The target is a DUF2624 domain-containing protein from Bacillus sp. M6-12, possibly just one domain of it: MPFCKETGLGSFPFPNFLLFQFTAKQLSHMLKKRRDRMKLYEMMINHKLNRIQAGELKEIARQYGISIEYSQAEKISKILNGKNINIFDKRQRDGVIKQVSIILGNETAAQIESIFLSLTNT

The starting design is a 118-residue nanobody: QVQLQESGGGLVQPGGSLRLSCAASGSTAGIVVMGWYRQVPGKERELVATIFFSGSQVFADSARGRFTISRGNAKNTVYLQMNNLKPEDTAVYYCWSDSLLPGFRQTWGQGTQVTVSS

Structure prediction before any mutation:
Amino acid sequence: MPFCKETGLGSFPFPNFLLFQFTAKQLSHMLKKRRDRMKLYEMMINHKLNRIQAGELKEIARQYGISIEYSQAEKISKILNGKNINIFDKRQRDGVIKQVSIILGNETAAQIESIFLSLTNT
Amino acid sequence: QVQLQESGGGLVQPGGSLRLSCAASGSTAGIVVMGWYRQVPGKERELVATIFFSGSQVFADSARGRFTISRGNAKNTVYLQMNNLKPEDTAVYYCWSDSLLPGFRQTWGQGTQVTVSS
Repeated sequence: MPFCKETGLGSFPFPNFLLFQFTAKQLSHMLKKRRDRMKLYEMMINHKLNRIQAGELKEIARQYGISIEYSQAEKISKILNGKNINIFDKRQRDGVIKQVSIILGNETAAQIESIFLSLTNT
Repeated sequence: QVQLQESGGGLVQPGGSLRLSCAASGSTAGIVVMGWYRQVPGKERELVATIFFSGSQVFADSARGRFTISRGNAKNTVYLQMNNLKPEDTAVYYCWSDSLLPGFRQTWGQGTQVTVSS
């Protein structure tokens, strides 16, 4: 069965798939539906974290009112890079937050988790 | 709220080039995707190009190889470089942006006309 049927997104595998092997038509369709939009968001965030650089991490944190040193951002990026972490999985997220608290302290790590949960309604 | 300001449209001969710009202002911290749609009168608007803040890009088949999309470093600005333009590229081009988060809506620019005519 050709995948490119007008509604061919139904059996499409998402886990471990390269983030944007979608055609423009498929992406446009996904952007119209709330559940598919959230899936795209999750995929994009996980992909970004897997490859995030220290400078990017520091700047993102600053945008949310969290000041971190570059050396701290380097340590955090190493926790995230190449690990294929699903930050939307509570057990994996708890592990990341624990490691972040060692680097940034409990208060800041709790702040980061609170921001994440608020933004994602999780 | 996010506001999008487009520029760069116009009249060009076949084979020519145009660069469209879109600047986002307002509450832009949550934007995770920006891009361009186009619409020919009487037809549905269609996705032309997107860029996600992760760096991933998606292009319509009609644009692949001729158009490029890029994002300004410290600015919430997206550029669409359109090369080797053809009459069938004539359309109103709309910038759009999205946070993809629940409770947030897509934001659209007012549109800029691109006309490719000899």

Numbering is sequential along each chain, not by an antibody scheme. All structures and effects on binding here are computed, not measured.

The nanobody sits against a largely helical surface. Its CDR2 residues Phe52, Phe53 and Ser54 gather around the target's Met44, while Thr50, Val58 and framework Leu47 meet the target's Leu27. Val32 of CDR1 and Leu100 and Leu101 of CDR3 lie against the target's Tyr41, and CDR3's Asp98 forms a salt bridge with the target's Arg37. Each round makes substitutions in the incumbent, the best nanobody so far, and is judged against it.

Problem, round 1. Would I regret ordering Leu101Thr?

Solution. Probably; predicted binding gets much worse. Leu101 in CDR3 packs against the target's Tyr41, and with threonine no reliable pose emerges. The shorter, β-branched side chain may fit poorly in this loop.

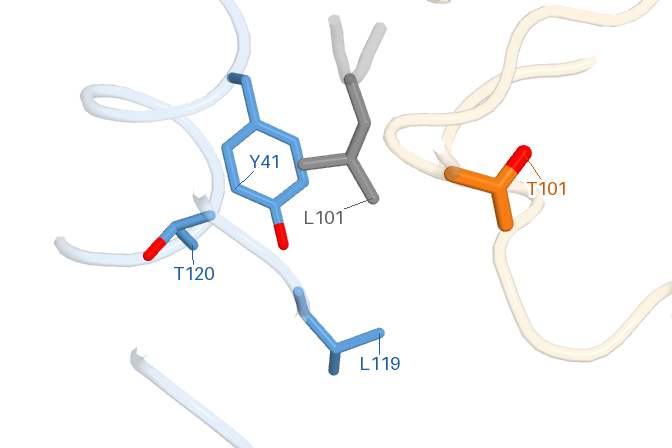
Leu101Thr is laid onto the earlier pose near the target's Tyr41, Leu119 and Thr120, with the old side chain gray, the new one orange and target residues blue. Each close-up shows one of several predicted models, with close polar atoms joined by dashes; the discussion ignores those that don't recur across predictions.

Problem, round 2. Rate Thr50Ser as positive, negative or null for predicted affinity.

Solution. Strongly negative, most likely. Thr50 in CDR2 rests on the target's Leu27, and the variant finds no convincing placement. Serine lacks threonine's methyl group, which may support this nonpolar contact or the loop itself.

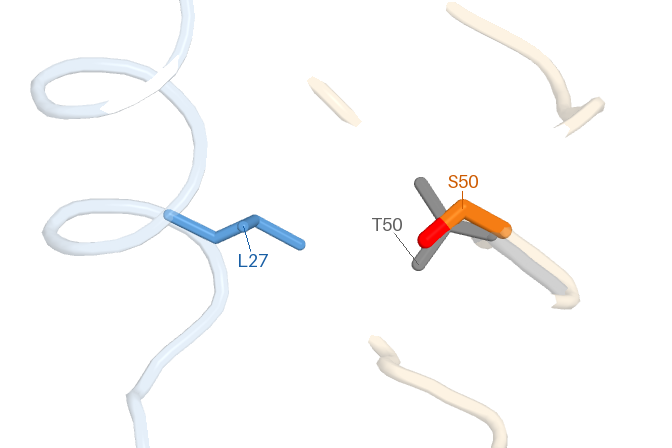
Thr50Ser is overlaid on the earlier pose beside the target's Leu27.

Problem, round 3. Is the Asp98Asn variant a stronger binder than the incumbent?

Solution. No, it is predicted to be far weaker. Asparagine keeps aspartate's size but lacks the charge for a salt bridge to the target's Arg37. The pose becomes uncertain, suggesting that this pairing anchors CDR3.

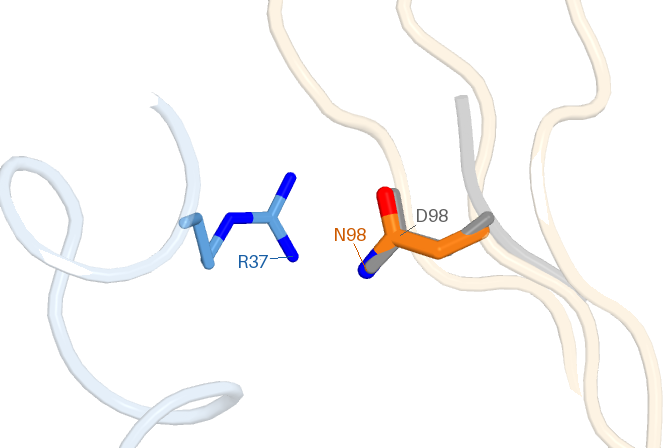
Asp98Asn is overlaid on the earlier pose beside the target's Arg37.

Problem, round 4. Does the Phe53Met variant outperform the incumbent at binding?

Solution. No, it is expected to underperform badly. Phe53 in CDR2 covers the target's Met44, Ile45 and Lys48, and its backbone hydrogen-bonds to Lys48. Methionine yields no dependable pose, perhaps because a flexible chain cannot replace a rigid ring.

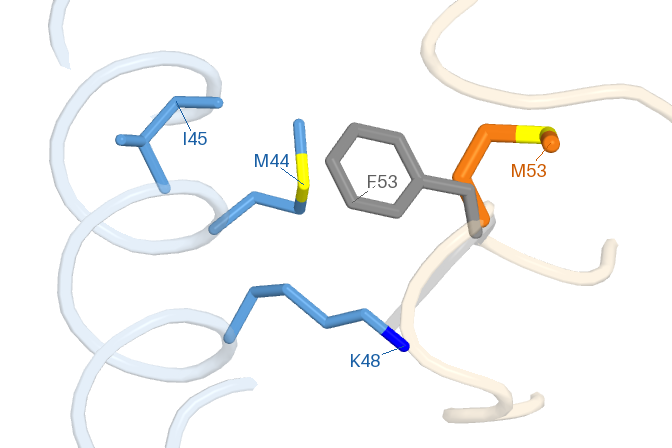
Phe53Met is overlaid on the earlier pose near the target's Met44, Ile45 and Lys48.

Problem, round 5. Would I regret ordering Ser54Val?

Solution. No, it improves predicted binding and is kept. Like serine, valine at this CDR2 position touches the target's Met44 and Lys48. Pro102 gains the target's Asn121, while Phe53 loses Met44 and Lys48, and Leu47 loses Ser28. These contacts do not clearly explain the gain.

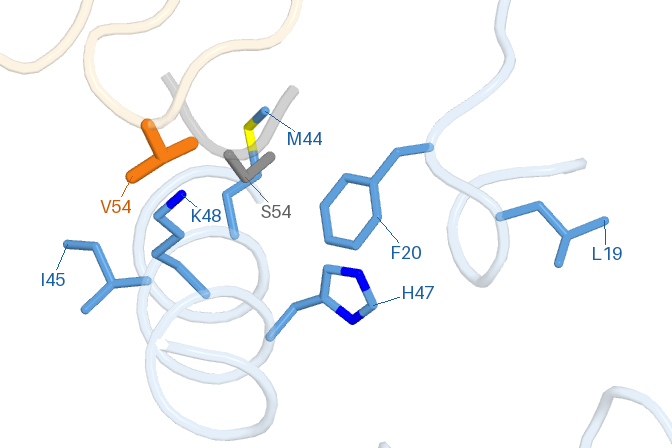
Ser54Val appears near the target's Phe20, Met44, Ile45 and Lys48.

Problem, round 6. Rate Leu100Met as positive, negative or null for predicted affinity.

Solution. Positive, most likely, and it joins the incumbent. Leu100 in CDR3 now contacts the target's Tyr41 and Phe88. Methionine keeps both and adds Met38 and Thr120, so a longer, unbranched nonpolar chain seems to fill this site better.

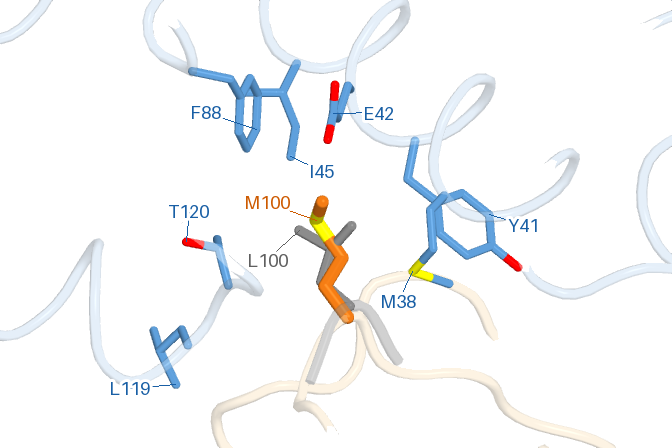
Leu100Met appears among the target's Met38, Tyr41, Phe88 and Thr120.

Problem, round 7. Is the Phe52Asn variant a stronger binder than the incumbent?

Solution. No, it is far weaker in the prediction, with no trustworthy pose. Phe52 in CDR2 nestles among the target's Leu27, Leu40, Tyr41 and Met44. Small, polar asparagine probably leaves that hydrophobic patch unfilled.

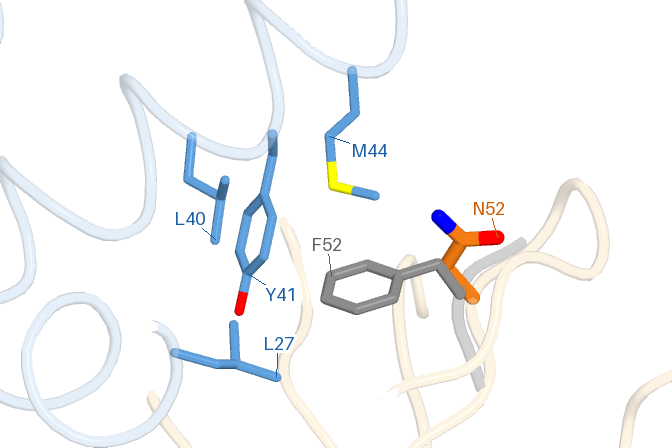
Phe52Asn is overlaid on the earlier pose near the target's Leu27, Leu40, Tyr41 and Met44.

Problem, round 8. Does the Val32Ile variant outperform the incumbent at binding?

Solution. No, it is predicted to underperform. Either CDR1 side chain meets the target's Tyr41, but the pose shifts. Thr50 and Phe52 leave the target's Leu27, and Leu47 trades Ala24 for Leu31. Met100 gains a backbone hydrogen bond to the target's Arg34, which apparently does not compensate in this background.

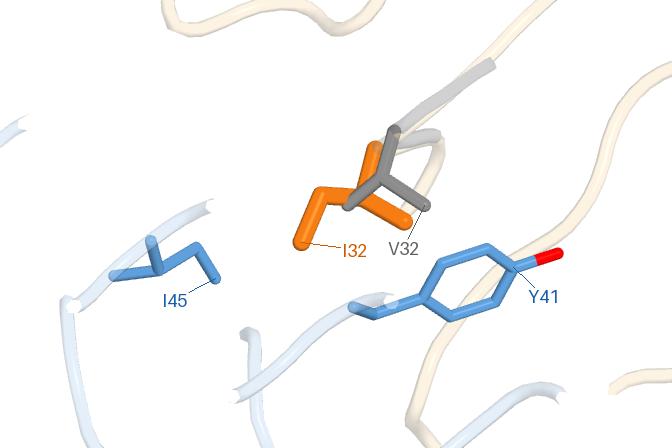
Val32Ile appears beside the target's Tyr41 and Ile45.

Problem, round 9. Would I regret ordering Ser56Tyr, Asp98Thr, Pro102Glu and Phe104Leu together?

Solution. Probably; modelled binding falls sharply and no clear pose remains. In the incumbent, CDR2's Ser56 grazes the target's Phe20 and Met44. In CDR3, Asp98 bonds with the target's Arg37 and Tyr41, Pro102 touches Asn121, and Phe104's backbone hydrogen-bonds to Arg34. Losing aspartate's charge is a plausible cause, but no substitution is isolated.

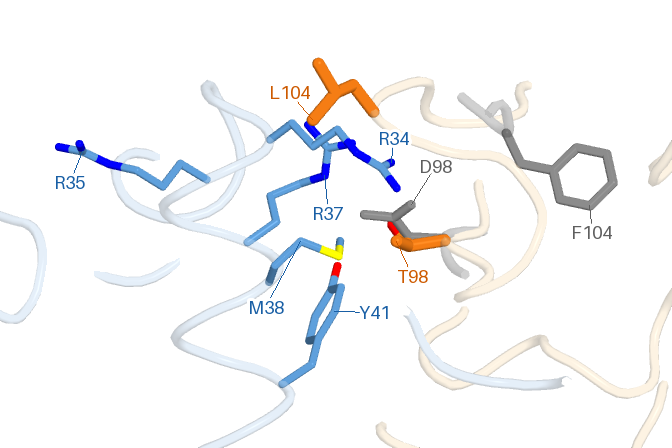
Phe104Leu and Asp98Thr are overlaid on the earlier pose near the target's Arg34, Arg37 and Tyr41.

Problem, round 10. Rate Phe59Tyr as positive, negative or null for predicted affinity.

Solution. Null, most likely, so the incumbent stays. Either ring at this CDR2 position only brushes the target's Ala24, leaving the added hydroxyl little to do. Val58 loses the target's Phe22 at no evident cost.

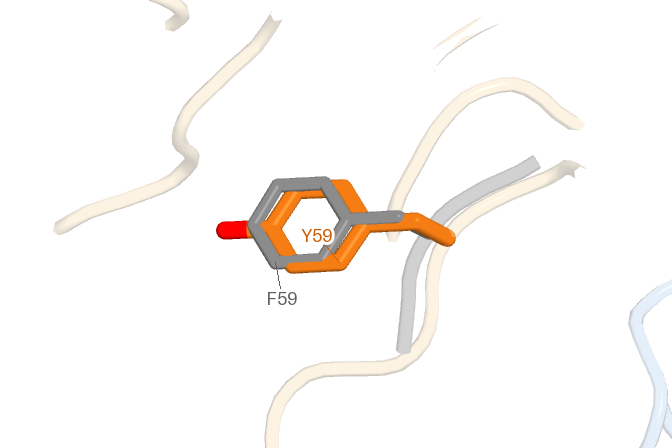
Phe59Tyr is shown with no target residue close enough to draw.

Problem, round 11. Is the Phe53Tyr variant a stronger binder than the incumbent?

Solution. No, it is predicted to be equivalent and is not kept. In the current pose, Phe53 merely skims the target's Tyr64. Tyrosine preserves the ring and adds a hydrogen bond to the target's Gln63, which may only replace bonding to water.

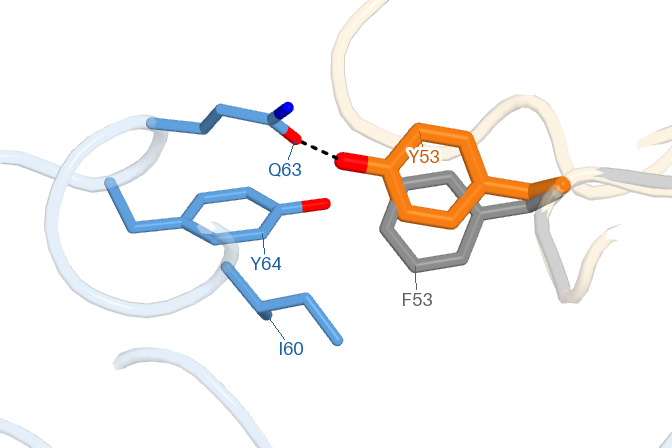
Phe53Tyr appears near the target's Ile60, Gln63 and Tyr64.

Problem, round 12. Does Asp98Asn, made in the current incumbent, outperform it at binding?

Solution. No, it is predicted to underperform severely, again without a settled pose. Asp98 pairs with the target's Arg37 and hydrogen-bonds to Tyr41. Asparagine can also form hydrogen bonds, so the missing charge is the likelier problem.

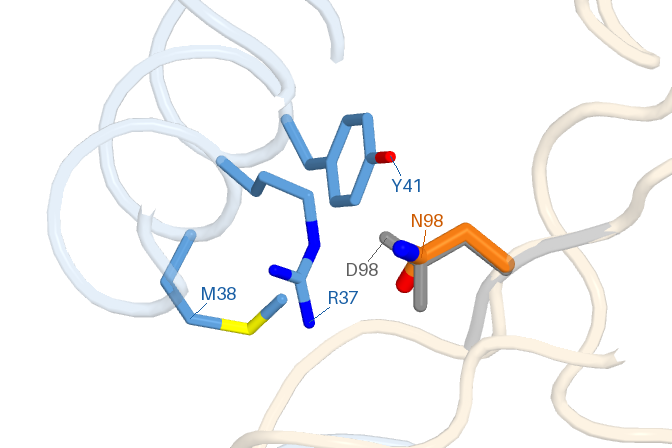
Asp98Asn is overlaid on the earlier pose near the target's Arg37, Met38 and Tyr41.

Problem, round 13. Would I regret ordering Leu101Ser?

Solution. No, computed binding improves, and serine is carried forward. Leu101 now lies against the target's Leu119. Serine instead hydrogen-bonds to that residue's backbone through both its own backbone and its hydroxyl, although Gln106 loses a bond to the backbone of the target's Leu31. Threonine also has a hydroxyl, so its poor showing in round 1 may reflect its branching or the earlier pose.

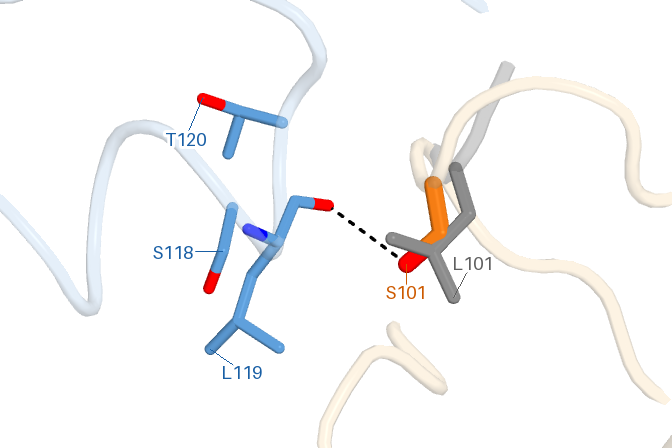
Leu101Ser appears beside the target's Ser118, Leu119 and Thr120.

Problem, round 14. Rate Val32Ile, Val54Asp, Arg105Gln and Gln106Glu together as positive, negative or null for predicted affinity.

Solution. Positive, most likely, and all four are kept. Ile32 adds the target's Ile45 to its Tyr41 contact. Val54 covers the target's Met44, Ile45 and Lys48, whereas Asp54 hardly reaches Met44, and Phe53 takes over that patch. In CDR3, Glu106 turns simple contact with the target's Arg37 into a salt bridge, while neither residue at 105 makes a lasting contact. Leu47 and Thr50 leave the target's Leu27, and Leu47 also leaves Ala24. Charge pairing may help, but no substitution earns sole credit, and Val32Ile alone was unfavorable earlier.

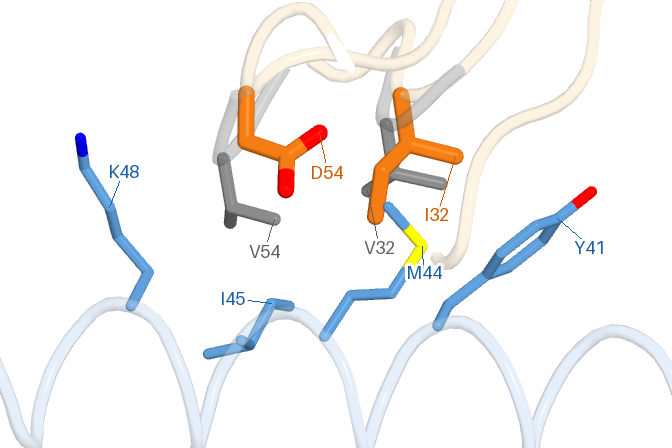
Val54Asp and Val32Ile appear near the target's Tyr41, Met44, Ile45 and Lys48.

Problem, round 15. Is the variant with Phe52Ile, Phe53Trp, Asp98Asn and Ser99Ala a stronger binder than the incumbent?

Solution. No, it is expected to be much weaker, and the pose shifts. Ile52 loses the target's Leu40 and Tyr41, Trp53 retains only Lys48, and Asn98 forfeits its bonds to Arg37 and Tyr41. Position 99 stays peripheral, while Met100 slips off the target's Met38 and Phe88. Asp98Asn is suspect from earlier rounds, but the others may contribute.

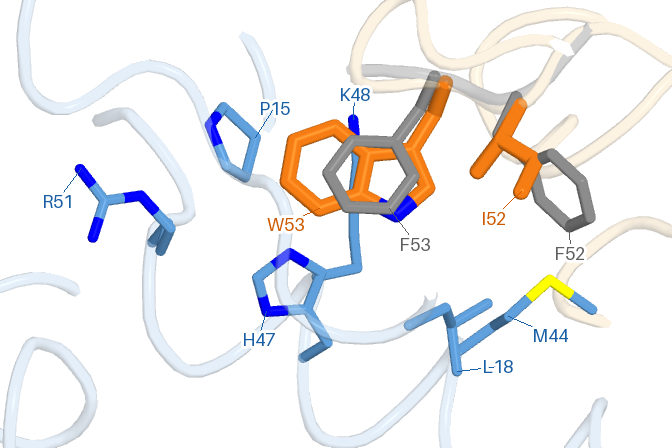
Phe53Trp and Phe52Ile appear near the target's Leu18, Met44 and Lys48, with the old binder laid onto the new pose.

Problem, round 16. Does the variant with Ile32Leu, Gln57Thr, Met100Arg and Pro102Gly outperform the incumbent at binding?

Solution. No, it is predicted to underperform by a wide margin. Leu32 loses the target's Ile45, CDR2's Thr57 loses the backbone bond to Asn16, and Gly102 loses Thr120. Arg100 abandons methionine's site for the target's Tyr64 and Leu119, and Ser101's hydrogen bonds disappear. A charge probably suits that largely nonpolar site poorly, though the effects cannot be separated.

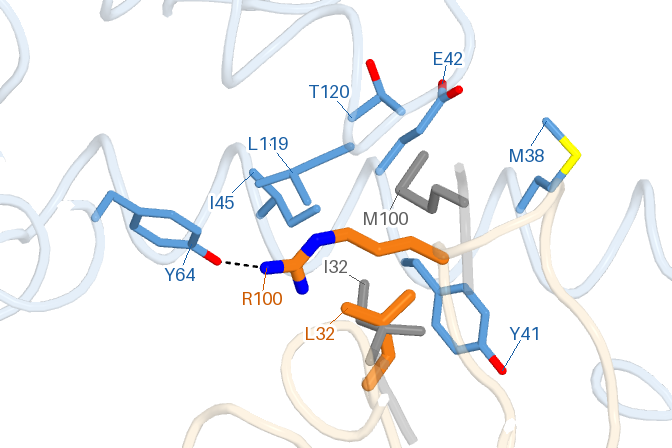
Met100Arg and Ile32Leu appear near the target's Met38, Tyr41, Ile45, Tyr64 and Leu119.

Problem, round 17. Would I regret ordering Ala29Pro?

Solution. Probably; predicted binding is far worse. Ala29 in CDR1 only grazes the target's Tyr64 and Leu119, yet the variant adopts a different pose, with proline brushing Arg51. Such light contacts explain little; proline may distort the loop.

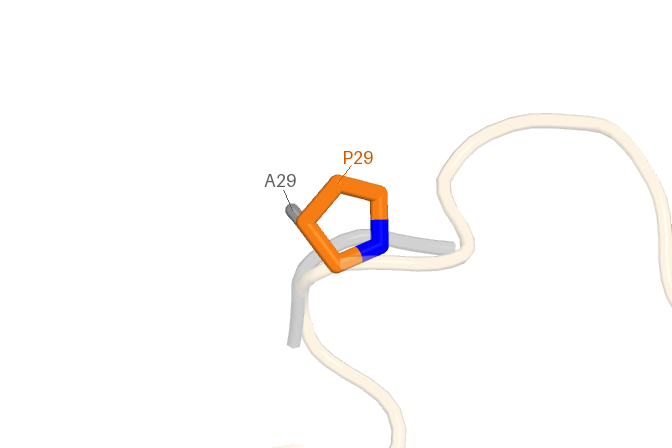
Ala29Pro is shown with the old binder laid onto the new pose and no target residue close enough to draw.

Problem, round 18. Rate Val33Pro as positive, negative or null for predicted affinity.

Solution. Strongly negative, most likely. Val33 in CDR1 presses on the target's Tyr41, and proline leaves no credible pose. Its constrained backbone and missing amide hydrogen may disrupt the local structure.

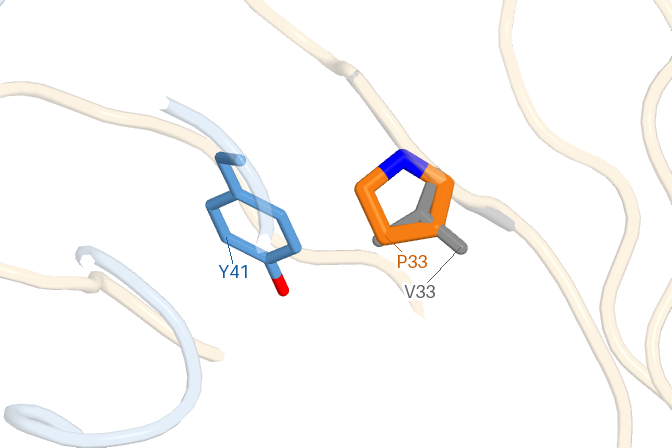
Val33Pro is overlaid on the earlier pose beside the target's Tyr41.

Problem, round 19. Is the Ile32Leu variant a stronger binder than the incumbent?

Solution. No, it is modelled as far weaker. Leucine keeps the target's Tyr41 but loses Ile45, and Met100 leaves the target's Met38, Tyr41 and Phe88 for Leu119. Moving the side-chain branch apparently unsettles CDR3, despite a new backbone bond from Gly103 to the target's Arg34.

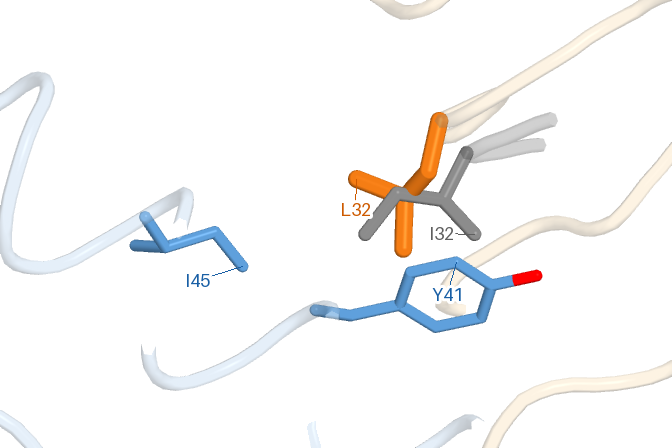
Ile32Leu appears beside the target's Tyr41 and Ile45.

The best design overall comes from round 14, with a confident modelled interface and far better predicted binding than the start. It carries Val32Ile, Ser54Asp, Leu100Met, Leu101Ser, Arg105Gln and Gln106Glu: QVQLQESGGGLVQPGGSLRLSCAASGSTAGIIVMGWYRQVPGKERELVATIFFDGSQVFADSARGRFTISRGNAKNTVYLQMNNLKPEDTAVYYCWSDSMSPGFQETWGQGTQVTVSS

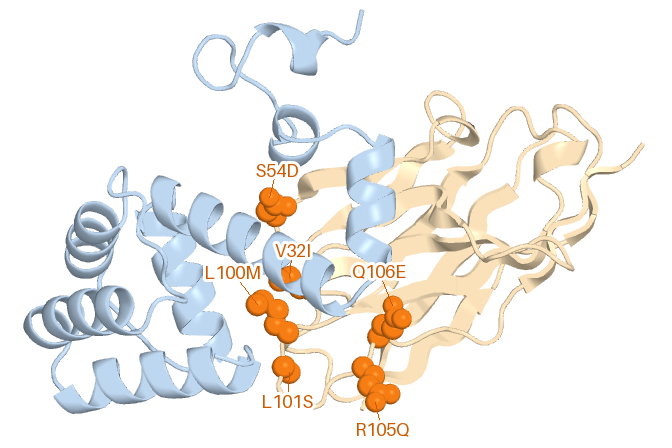
The final complex shows the target in pale blue, the binder in pale orange and side chains that differ from the start as orange spheres.

The predictions favor nonpolar coverage of the target's Tyr41, Met44 and Ile45, with polar anchors alongside. In the binder, that means phenylalanine at 52, phenylalanine or tyrosine at 53, and valine at 33. Position 32 appears to prefer β-branching, with isoleucine succeeding only alongside the other round 14 substitutions. In CDR3, the predictions favor Met100 between the target's Met38, Tyr41 and Phe88, Ser101 bonding to the backbone of its Leu119, and Asp98 pairing with its Arg37. Glu106 also pairs with that arginine, though its own contribution is untested. They argue against neutralizing Asp98, replacing the rings at 52 and 53 with nonaromatic side chains, trimming Thr50 to serine, or placing leucine at 32, threonine at 101, or proline at 29 or 33.